# Redesigning a Minibinder Against a DUF2383 Domain Protein, Swap by Swap

The target is a DUF2383 domain-containing protein from Bacillota.

Target sequence: MNNDTISLLQECSAGANMAMSAIDQVLEGVEDPALRDALTESRRVHDRIGGETRSLLRAQGQEGKAANPVAQSMAWLKTNWKLTVRPGDETVADLIVDGCNMGVKSLTRYQNQYPAASGHARALAGQLIDAEEQLSNELRRYL

Starting binder, 64 residues: KKKKKKKKKKKKKEKLAFLAEKMDEQIFSLKQLIKENSDDDDDDDSKDDLEEALEYANSFLSDL

Structure prediction before any mutation:
Amino acid sequence: MNNDTISLLQECSAGANMAMSAIDQVLEGVEDPALRDALTESRRVHDRIGGETRSLLRAQGQEGKAANPVAQSMAWLKTNWKLTVRPGDETVADLIVDGCNMGVKSLTRYQNQYPAASGHARALAGQLIDAEEQLSNELRRYL
Amino acid sequence: KKKKKKKKKKKKKEKLAFLAEKMDEQIFSLKQLIKENSDDDDDDDSKDDLEEALEYANSFLSDL
């Protein structure tokens, strides 16, 4: 496994962990069951992709990358601030859609940064991008 | 009714003040990391982490 493949998979692992953390932070504040179902299903999808990513890394003696602790702290502060100012499904959707757009941008940047990554690693990154776009699309009606 | 609303407003104000204090701490830490990494370009993991943190910080600040 080349260095680009390892690096891309590590960023996929970190991105999946970040996404699941973001979903977990807002779930308590969700009012509409349909919104809760969309978030819960997306969390399951992120967990599956993250697990596959970690499995590939472990096969090469590598570990999955945890979410960036500084970015996670900033996201936590933003989430708590906005939900304190205006709780409700609109604020949840605002936070998650913003995070999805940032995730798509970040994962796309990593794909370009690691052009020698294997087809499987690039496919997993693509699956994460698709999951972020699908979640964003599903949540737009709550904005 | 006015007592309950006033107490709820006070708790919200206190929570926002706490979050603002924590935000200032994180922004200060981020500024130190930016200063350090502008002098050292060879640490790819540190650079990626810093850029990601900047995106979250900029996103939050733009909403204030």
């Amino acid at each position: 496994m080349n260095n680009d493949t390892i690096s891309l998979l590590q960023e996929c692992s970190a991105g999946a962990n970040m996404a699941m953390s973001a979903i977990d932070q807002v779930l308590e504040g969700v009012e509409d069951p349909a919104l809760r179902d969309a978030l819960t299903e997306s969390r399951r999808v992120h967990d599956r992709i993250g697990g596959e990513t970690r499995s590939l890394l472990r096969a090469q003696g590598q570990e999955g990358k945890a979410a960036n602790p500084v970015a996670q702290s900033m996201a936590w502060l933003k989430t708590n601030w906005k939900l304190t100012v205006r709780p409700g499904d609109e604020t949840v959707a605002d936070l998650i859609v913003d995070g999805c757009n940032m995730g798509v941008k970040s994962l796309t940047r990593y794909q370009n940064q690691y052009p020698a990554a294997s087809g499987h690693a690039r496919a997993l990154a693509g699956q994460l991008i698709d999951a972020e776009e699908q979640l964003s699309n599903e949540l737009r009606r709550y904005l | 009714k006015k007592k309950k609303k006033k107490k709820k407003k006070k708790k919200k104000k206190e929570k926002l003040a706490f979050l603002a204090e924590k935000m200032d701490e994180q922004i200060f830490s981020l500024k130190q990391l930016i200063k350090e990494n502008s002098d050292d370009d060879d640490d790819d993991d540190s650079k990626d982490d810093l850029e990601e943190a900047l995106e979250y910080a900029n996103s939050f600040l733009s909403d204030l």

Every structure and every binding outcome described here comes from a computer model; none of it was measured in a lab.

## Asp49Asn

The first reference is the starting design. In terms of binding, is the Asp49Asn variant an improvement or a regression over it?

Prediction: Neither; it should perform about on par, so the reference stays as it is.

Asp49 sits on the binder's second helix, where it forms a salt bridge with the target's Lys65 while its backbone hydrogen-bonds to the target's Asn68. Asn49 has no charge, so the salt bridge goes, but the backbone bond remains and the new side chain hydrogen-bonds to Asn68 too. That extra polar contact may offset the lost charge pairing. Elsewhere, the binder's Met23 loses its contact with the target's Trp81.

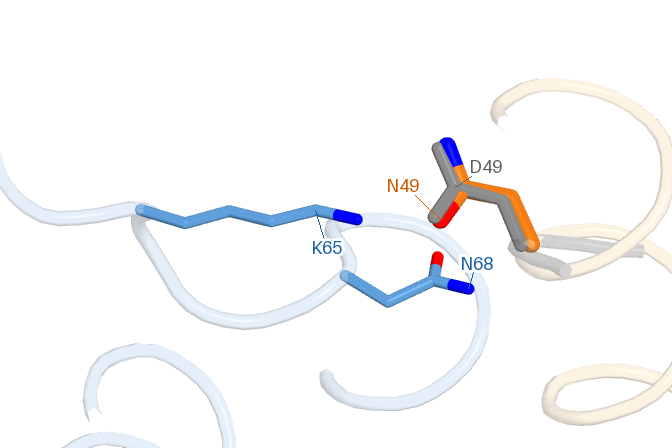
Close-up of Asp49Asn, with the old side chain in gray, the new one in orange, and the target's Lys65 and Asn68 in blue. Here and below, any dashes link polar atoms that lie close in one sampled model; only those that persist from model to model count as bonds in the text.

## Glu55Asp

After Glu55Asp, how well does this binder bind?

Prediction: Probably about as well as before. The reference is unchanged.

Glu55, also on helix 2, forms salt bridges with the target's Lys105 and Arg109. Asp55 is one carbon shorter but carries the same negative charge, and it keeps both partners. Retaining that charge is the likely reason so little changes.

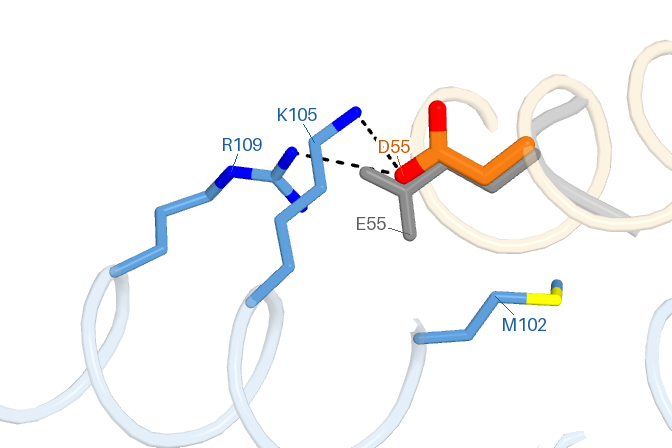
Close-up of Glu55Asp beside the target's Met102, Lys105 and Arg109.

## Met23Trp

Would Met23Trp likely compromise the hold of the binder on the target?

Prediction: Unlikely; the hold probably stays the same, and the reference does too.

Met23, on helix 1, rests against the target's Trp81. The larger, aromatic Trp23 leans on the target's Met74 and Leu77 instead. Around it, the binder's Ala57 picks up Met74, while Lys15 loses a hydrogen bond to Thr84 and Phe60 loses Leu77. These gains and losses may roughly cancel.

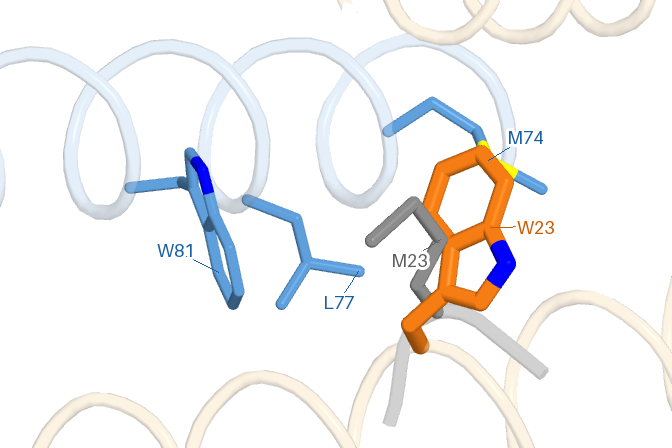
Close-up of Met23Trp with the target's Met74, Leu77 and Trp81.

## Asp48Asn

For the Asp48Asn variant, indicate the direction of any change in binding to the target.

Prediction: Upward, and by a large margin. Asn48 is carried forward into the reference.

Asp48 lies on helix 2 against the target's Tyr110, with its negative charge close to another one, the target's Glu11. Asn48 keeps the Tyr110 contact and gains hydrogen bonds to Glu11, Gln113 and Tyr114. Replacing a charge clash with neutral polar contacts is a plausible source of the gain. The surroundings shift as well: the binder's Asp45 now pairs with Lys65 and Ala57 reaches Met74, while Met23 loses Trp81 and Asp63 loses its packing on Lys82.

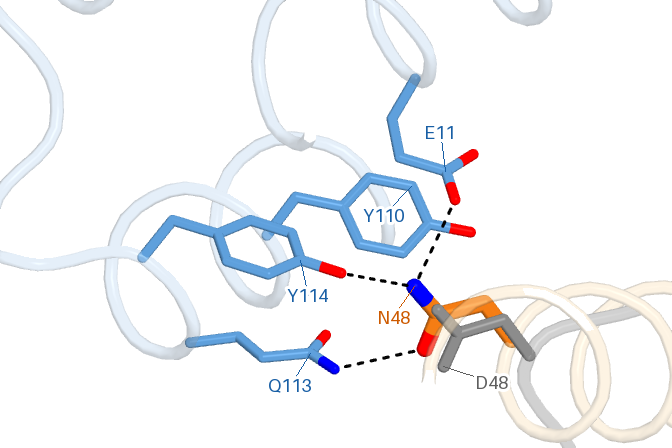
Close-up of Asp48Asn among the target's Glu11, Tyr110, Gln113 and Tyr114.

## Ser59Asp

Choose one label for Ser59Asp: beneficial, detrimental, or neutral.

Prediction: Neutral. The reference keeps Ser59.

On helix 2, Ser59 hydrogen-bonds to the target's Lys78 and touches Met102. Asp59 keeps the Met102 contact and turns the Lys78 bond into a salt bridge, but it also brings a negative charge near the target's Asp98. The attraction and the repulsion may offset each other.

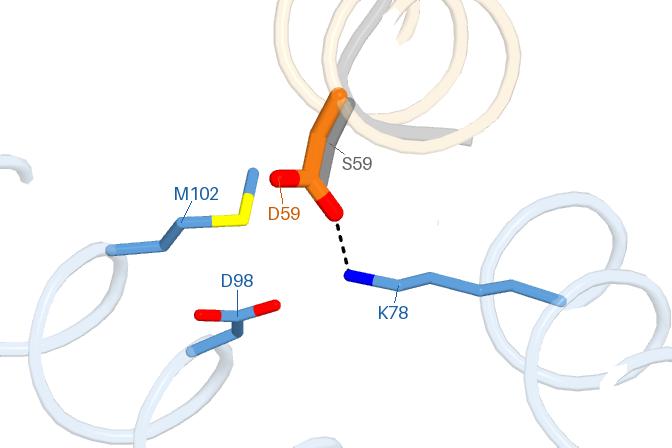
Close-up of Ser59Asp with the target's Lys78, Asp98 and Met102.

## Leu16Thr/Ala57Trp

In terms of binding, is the Leu16Thr/Ala57Trp variant an improvement or a regression over the reference?

Prediction: A regression, and a large one. Neither swap is kept.

In the reference, Leu16 on helix 1 nestles against the target's Trp81, Thr84 and Val85, and Ala57 on helix 2 touches Met74. For the double variant, the model cannot place either new side chain reliably, so the contacts offer no explanation. Thr16 is smaller and more polar than Leu, and Trp57 is far bulkier than Ala; either could be at fault, and this trial cannot say which.

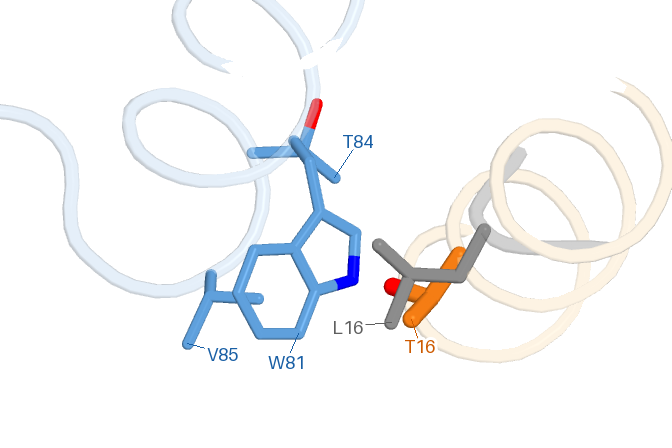
Close-up of Leu16Thr near the target's Trp81, Thr84 and Val85.

## Met23Phe

After Met23Phe, how well does this binder bind?

Prediction: Probably better than before. Phe23 joins Asn48 in the reference.

In the current reference, Met23 does little more than graze the target's Leu77. Phe23 settles against both Met74 and Leu77, and the neighboring Ile27 gains Met74 as well. More nonpolar contact probably helps, but it cannot be the whole story: Trp23 reached the same two residues without a predicted gain, though it was tried before Asn48 was in place.

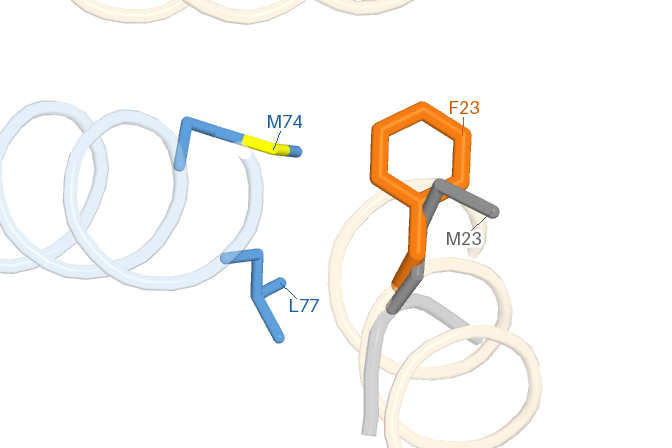
Close-up of Met23Phe against the target's Met74 and Leu77.

## Glu55His

Would Glu55His likely compromise the hold of the binder on the target?

Prediction: Yes, likely compromising it severely. Glu55 stays.

Glu55 now forms its salt bridge with the target's Arg109. His55 gives that up, hydrogen-bonding to Asp98 and resting on Met102 instead. Losing the negative charge beside a basic patch is the likely problem, which fits the earlier result that Asp55, still negative, is tolerated. The binder's Asn48 also loses its hydrogen bonds to Glu11 and Tyr114, while Leu30, Glu52 and Ala53 gain packing contacts that do not rescue the design.

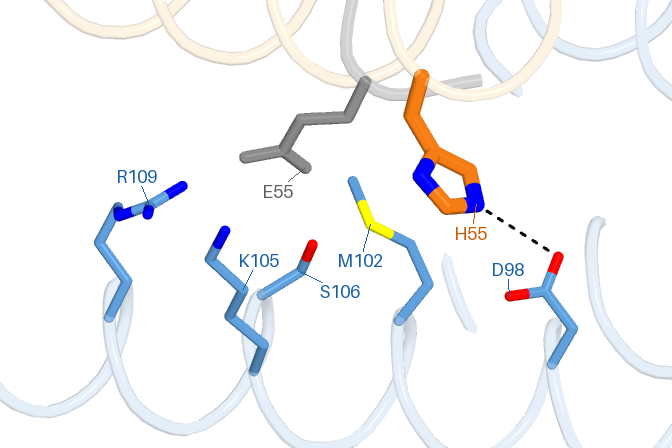
Close-up of Glu55His with the target's Asp98, Met102, Lys105, Ser106 and Arg109.

## Gln26Val/Glu51Arg

For the Gln26Val/Glu51Arg variant, indicate the direction of any change in binding to the target.

Prediction: Upward; binding improves. Both swaps enter the reference.

Gln26 on helix 1 packs on the target's Ser73, Met74 and Leu77, and Val26 touches the same three. A nonpolar side chain plausibly suits Met74 and Leu77 better. Glu51 on helix 2 has a salt bridge with Arg109, whereas Arg51 places like charge there, which looks unfavorable on its own. Nearby, the binder's Glu52 trades Ala71 for a hydrogen bond and packing with Tyr110, and Leu30 gains Val70. The swaps were made together, so the gain cannot be assigned to either.

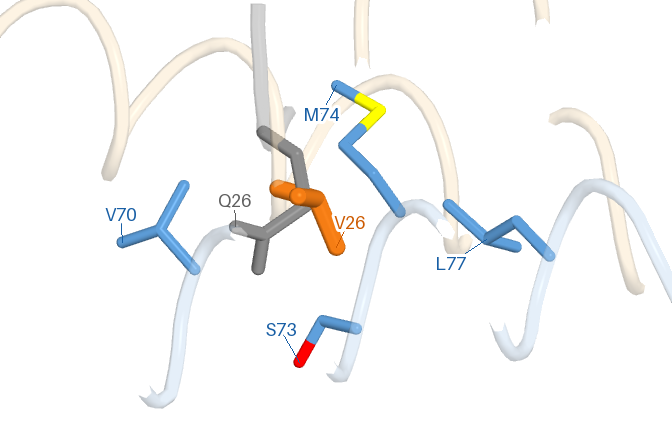
Close-up of Gln26Val with the target's Val70, Ser73, Met74 and Leu77.

## Leu16Gln/Glu55His

Choose one label for Leu16Gln/Glu55His: beneficial, detrimental, or neutral.

Prediction: Detrimental, strongly so. The reference is unchanged.

Gln16 keeps the target's Trp81 but loses Thr84 and Val85. His55 again drops the salt bridge with Arg109 and rests on Met102. The binder's Phe23 also loses Met74, and Leu64 loses Trp81. His55 alone was predicted to be very costly in an earlier reference, but this pair does not show how much Gln16 adds.

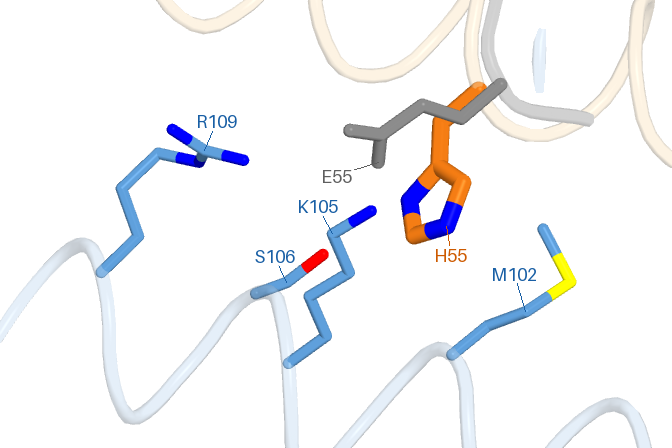
Close-up of Glu55His with the target's Met102, Lys105, Ser106 and Arg109.

## Leu16Gln

In terms of binding, is the Leu16Gln variant, now on its own, an improvement or a regression over the reference?

Prediction: A regression, again a large one. Leu16 stays.

With Glu55 intact, Gln16 still touches only Trp81 and misses Thr84 and Val85. A polar side chain is probably a poor replacement for Leu against Trp81 and Val85. This trial isolates the swap, so position 16 matters in its own right.

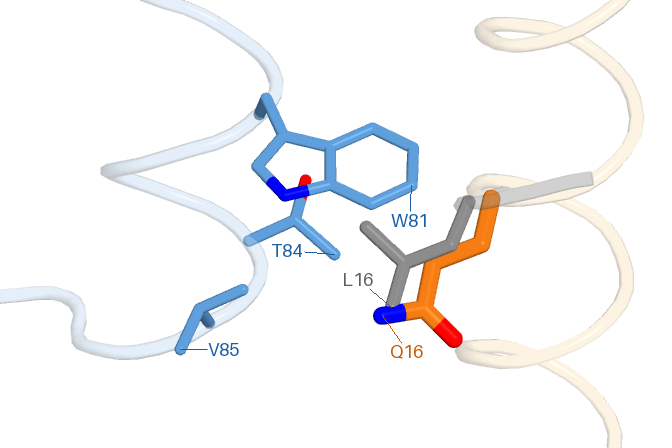
Close-up of Leu16Gln with the target's Trp81, Thr84 and Val85.

## Leu19Phe/Asp63Arg

After Leu19Phe/Asp63Arg, how well does this binder bind?

Prediction: Probably less well than before. Neither swap is kept.

Leu19 on helix 1 packs on the target's Trp76, Asn80 and Trp81; Phe19 keeps all three and adds Leu77. Asp63, near the end of helix 2, has salt bridges with Lys78 and Lys82, with Asp94 and Asp98 also close by. Arg63 reverses this, pairing with the two Asp residues but sitting near Lys82 with like charge. Lost contacts elsewhere, Ile27 with Met74 and Leu64 with Trp81, may contribute, though Tyr56 and Phe60 both gain Met74. The trial does not separate the two swaps.

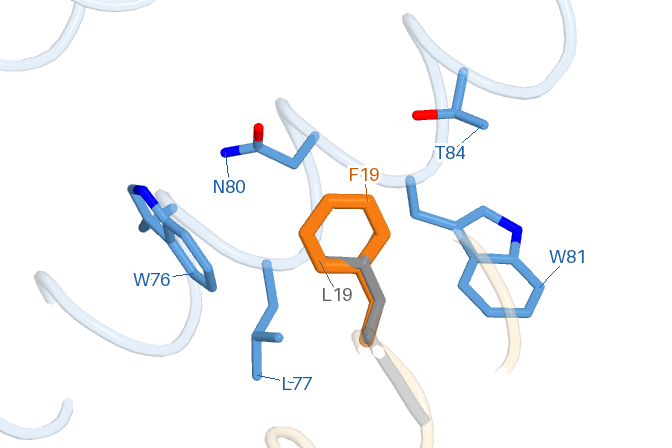
Close-up of Leu19Phe with the target's Trp76, Leu77, Asn80, Trp81 and Thr84.

## Lys15Ile

Would Lys15Ile likely compromise the hold of the binder on the target?

Prediction: Unlikely; the hold probably stays the same. The reference keeps Lys15.

Lys15 on helix 1 packs on the target's Thr84, and so does Ile15. With that single contact preserved, the charge at this position seems to matter little.

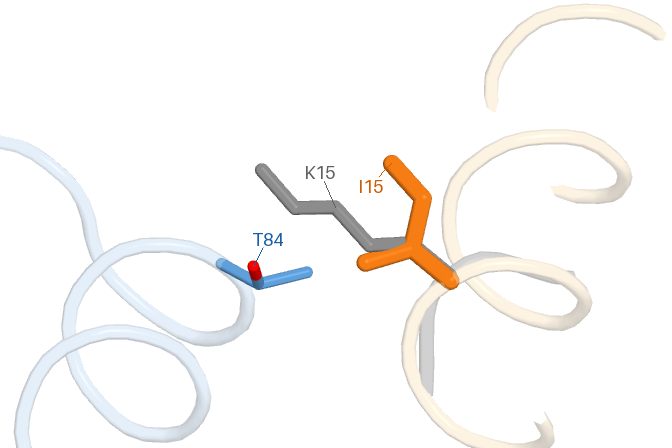
Close-up of Lys15Ile beside the target's Thr84.

## Phe60Asn

For the Phe60Asn variant, indicate the direction of any change in binding to the target.

Prediction: Sharply downward; binding deteriorates. Phe60 stays.

Phe60 on helix 2 covers the target's Leu77, Lys78 and Trp81. Asn60 keeps Lys78, adds Met74 and hydrogen-bonds to the Met74 backbone, but loses Leu77 and Trp81. One hydrogen bond probably cannot replace a large aromatic side chain on this greasy surface.

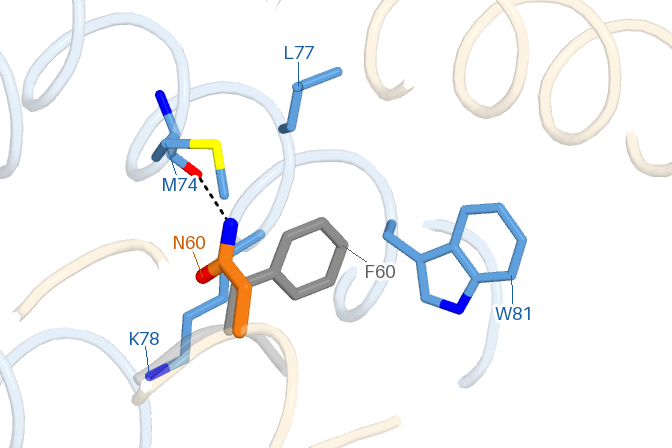
Close-up of Phe60Asn with the target's Met74, Leu77, Lys78 and Trp81.

## Leu16Gln/Leu64Ala

Choose one label for Leu16Gln/Leu64Ala: beneficial, detrimental, or neutral.

Prediction: Detrimental, by a wide margin. The reference is unchanged.

Here Gln16 has no lasting contact with the target, and Ala64, at the binder's last position, only grazes Trp81, where Leu64 packs. The binder's Lys12 also loses its contacts with Val85, including a hydrogen bond to that residue's backbone. Gln16 alone was already predicted to be very harmful, so this pair says little about Ala64.

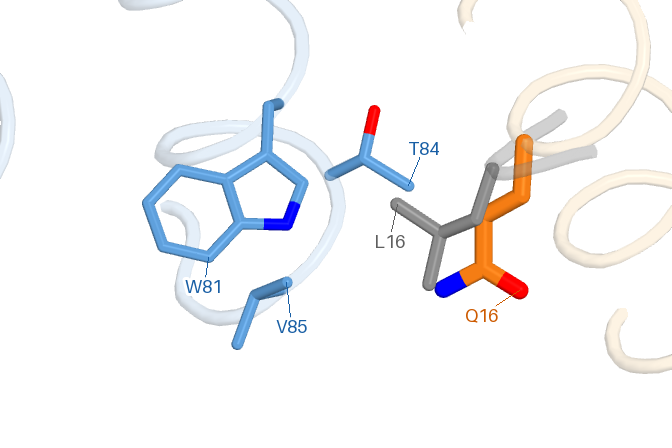
Close-up of Leu16Gln with the target's Trp81, Thr84 and Val85.

## Asp44Pro/Leu64Ala

In terms of binding, is the Asp44Pro/Leu64Ala variant an improvement or a regression over the reference?

Prediction: A regression. Neither swap is kept.

Asp44, on helix 2, has only marginal contact with the target's Gln113 and Tyr114, and Pro44 has only marginal contact with Gln113. Ala64 loses Trp81 altogether. The shorter side chain at 64 is the more visible loss, but the pair alone cannot settle the matter.

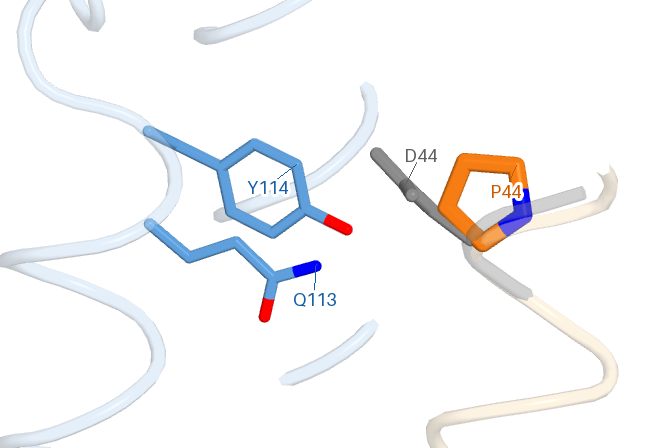
Close-up of Asp44Pro near the target's Gln113 and Tyr114.

## Leu64Ala

After Leu64Ala alone, how well does this binder bind?

Prediction: Probably less well than before. Leu64 stays.

Without any other swap, Ala64 again makes no steady contact with Trp81. Ala is probably too small to replace what Leu64 provides there. This single swap is enough to lower predicted binding, so the previous trial needs no penalty from Pro44, though it does not rule one out.

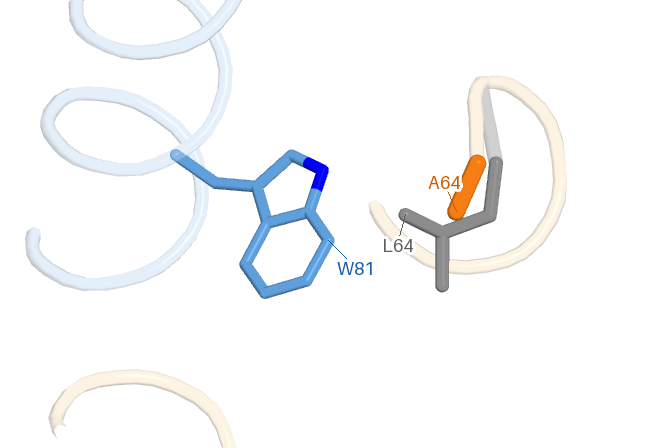
Close-up of Leu64Ala beside the target's Trp81.

## The Design That Comes Out on Top

The overall best is the reference set by Gln26Val/Glu51Arg. It carries four swaps from the start, Met23Phe, Gln26Val, Asp48Asn and Glu51Arg, and is predicted to bind far better than the starting design.

Final binder: KKKKKKKKKKKKKEKLAFLAEKFDEVIFSLKQLIKENSDDDDDDDSKNDLREALEYANSFLSDL

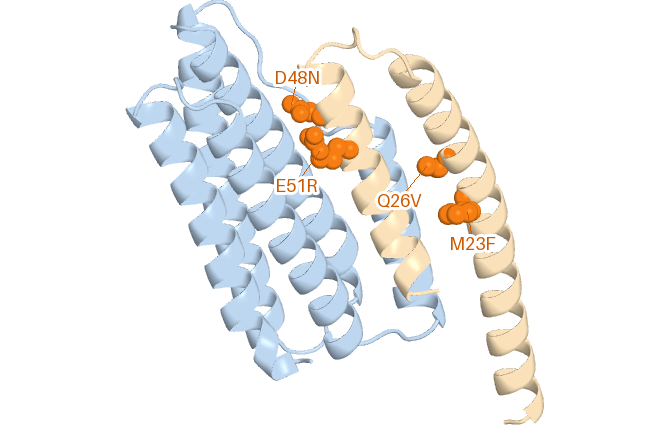
The whole final complex, with the target in pale blue, the binder in pale orange, and the side chains that differ from the start as orange spheres.

## What This Target Wants From a Binder

The predictions favor a greasy core built around the target's Trp81, Leu77 and Met74. Binder positions 16, 60 and 64 carry much of it. Leu16 and Phe60 look hard to replace with polar residues, and Leu64 does better than a small Ala. At position 23, Phe is favored over Met, while Trp brought no gain in an earlier reference. Val26 fits the same pattern, but its benefit was never separated from that of Arg51.

Around that core, charge should match the surface. Near the target's Arg109 and Lys105, position 55 favors a negative side chain: Glu and Asp both serve, and His is predicted to be costly. Near the target's Glu11, position 48 favors neutral, hydrogen-bonding Asn over Asp. Asp63 faces Lys78 and Lys82, and reversing its charge came with a loss, although Phe19 was changed in at the same time.

Some positions appear forgiving. Lys15, Asp49 and Ser59 each accepted the one swap tried there with little predicted change. What the predictions advise against is putting polar side chains at 16 or 60, trimming Leu64, or removing the negative charge at 55.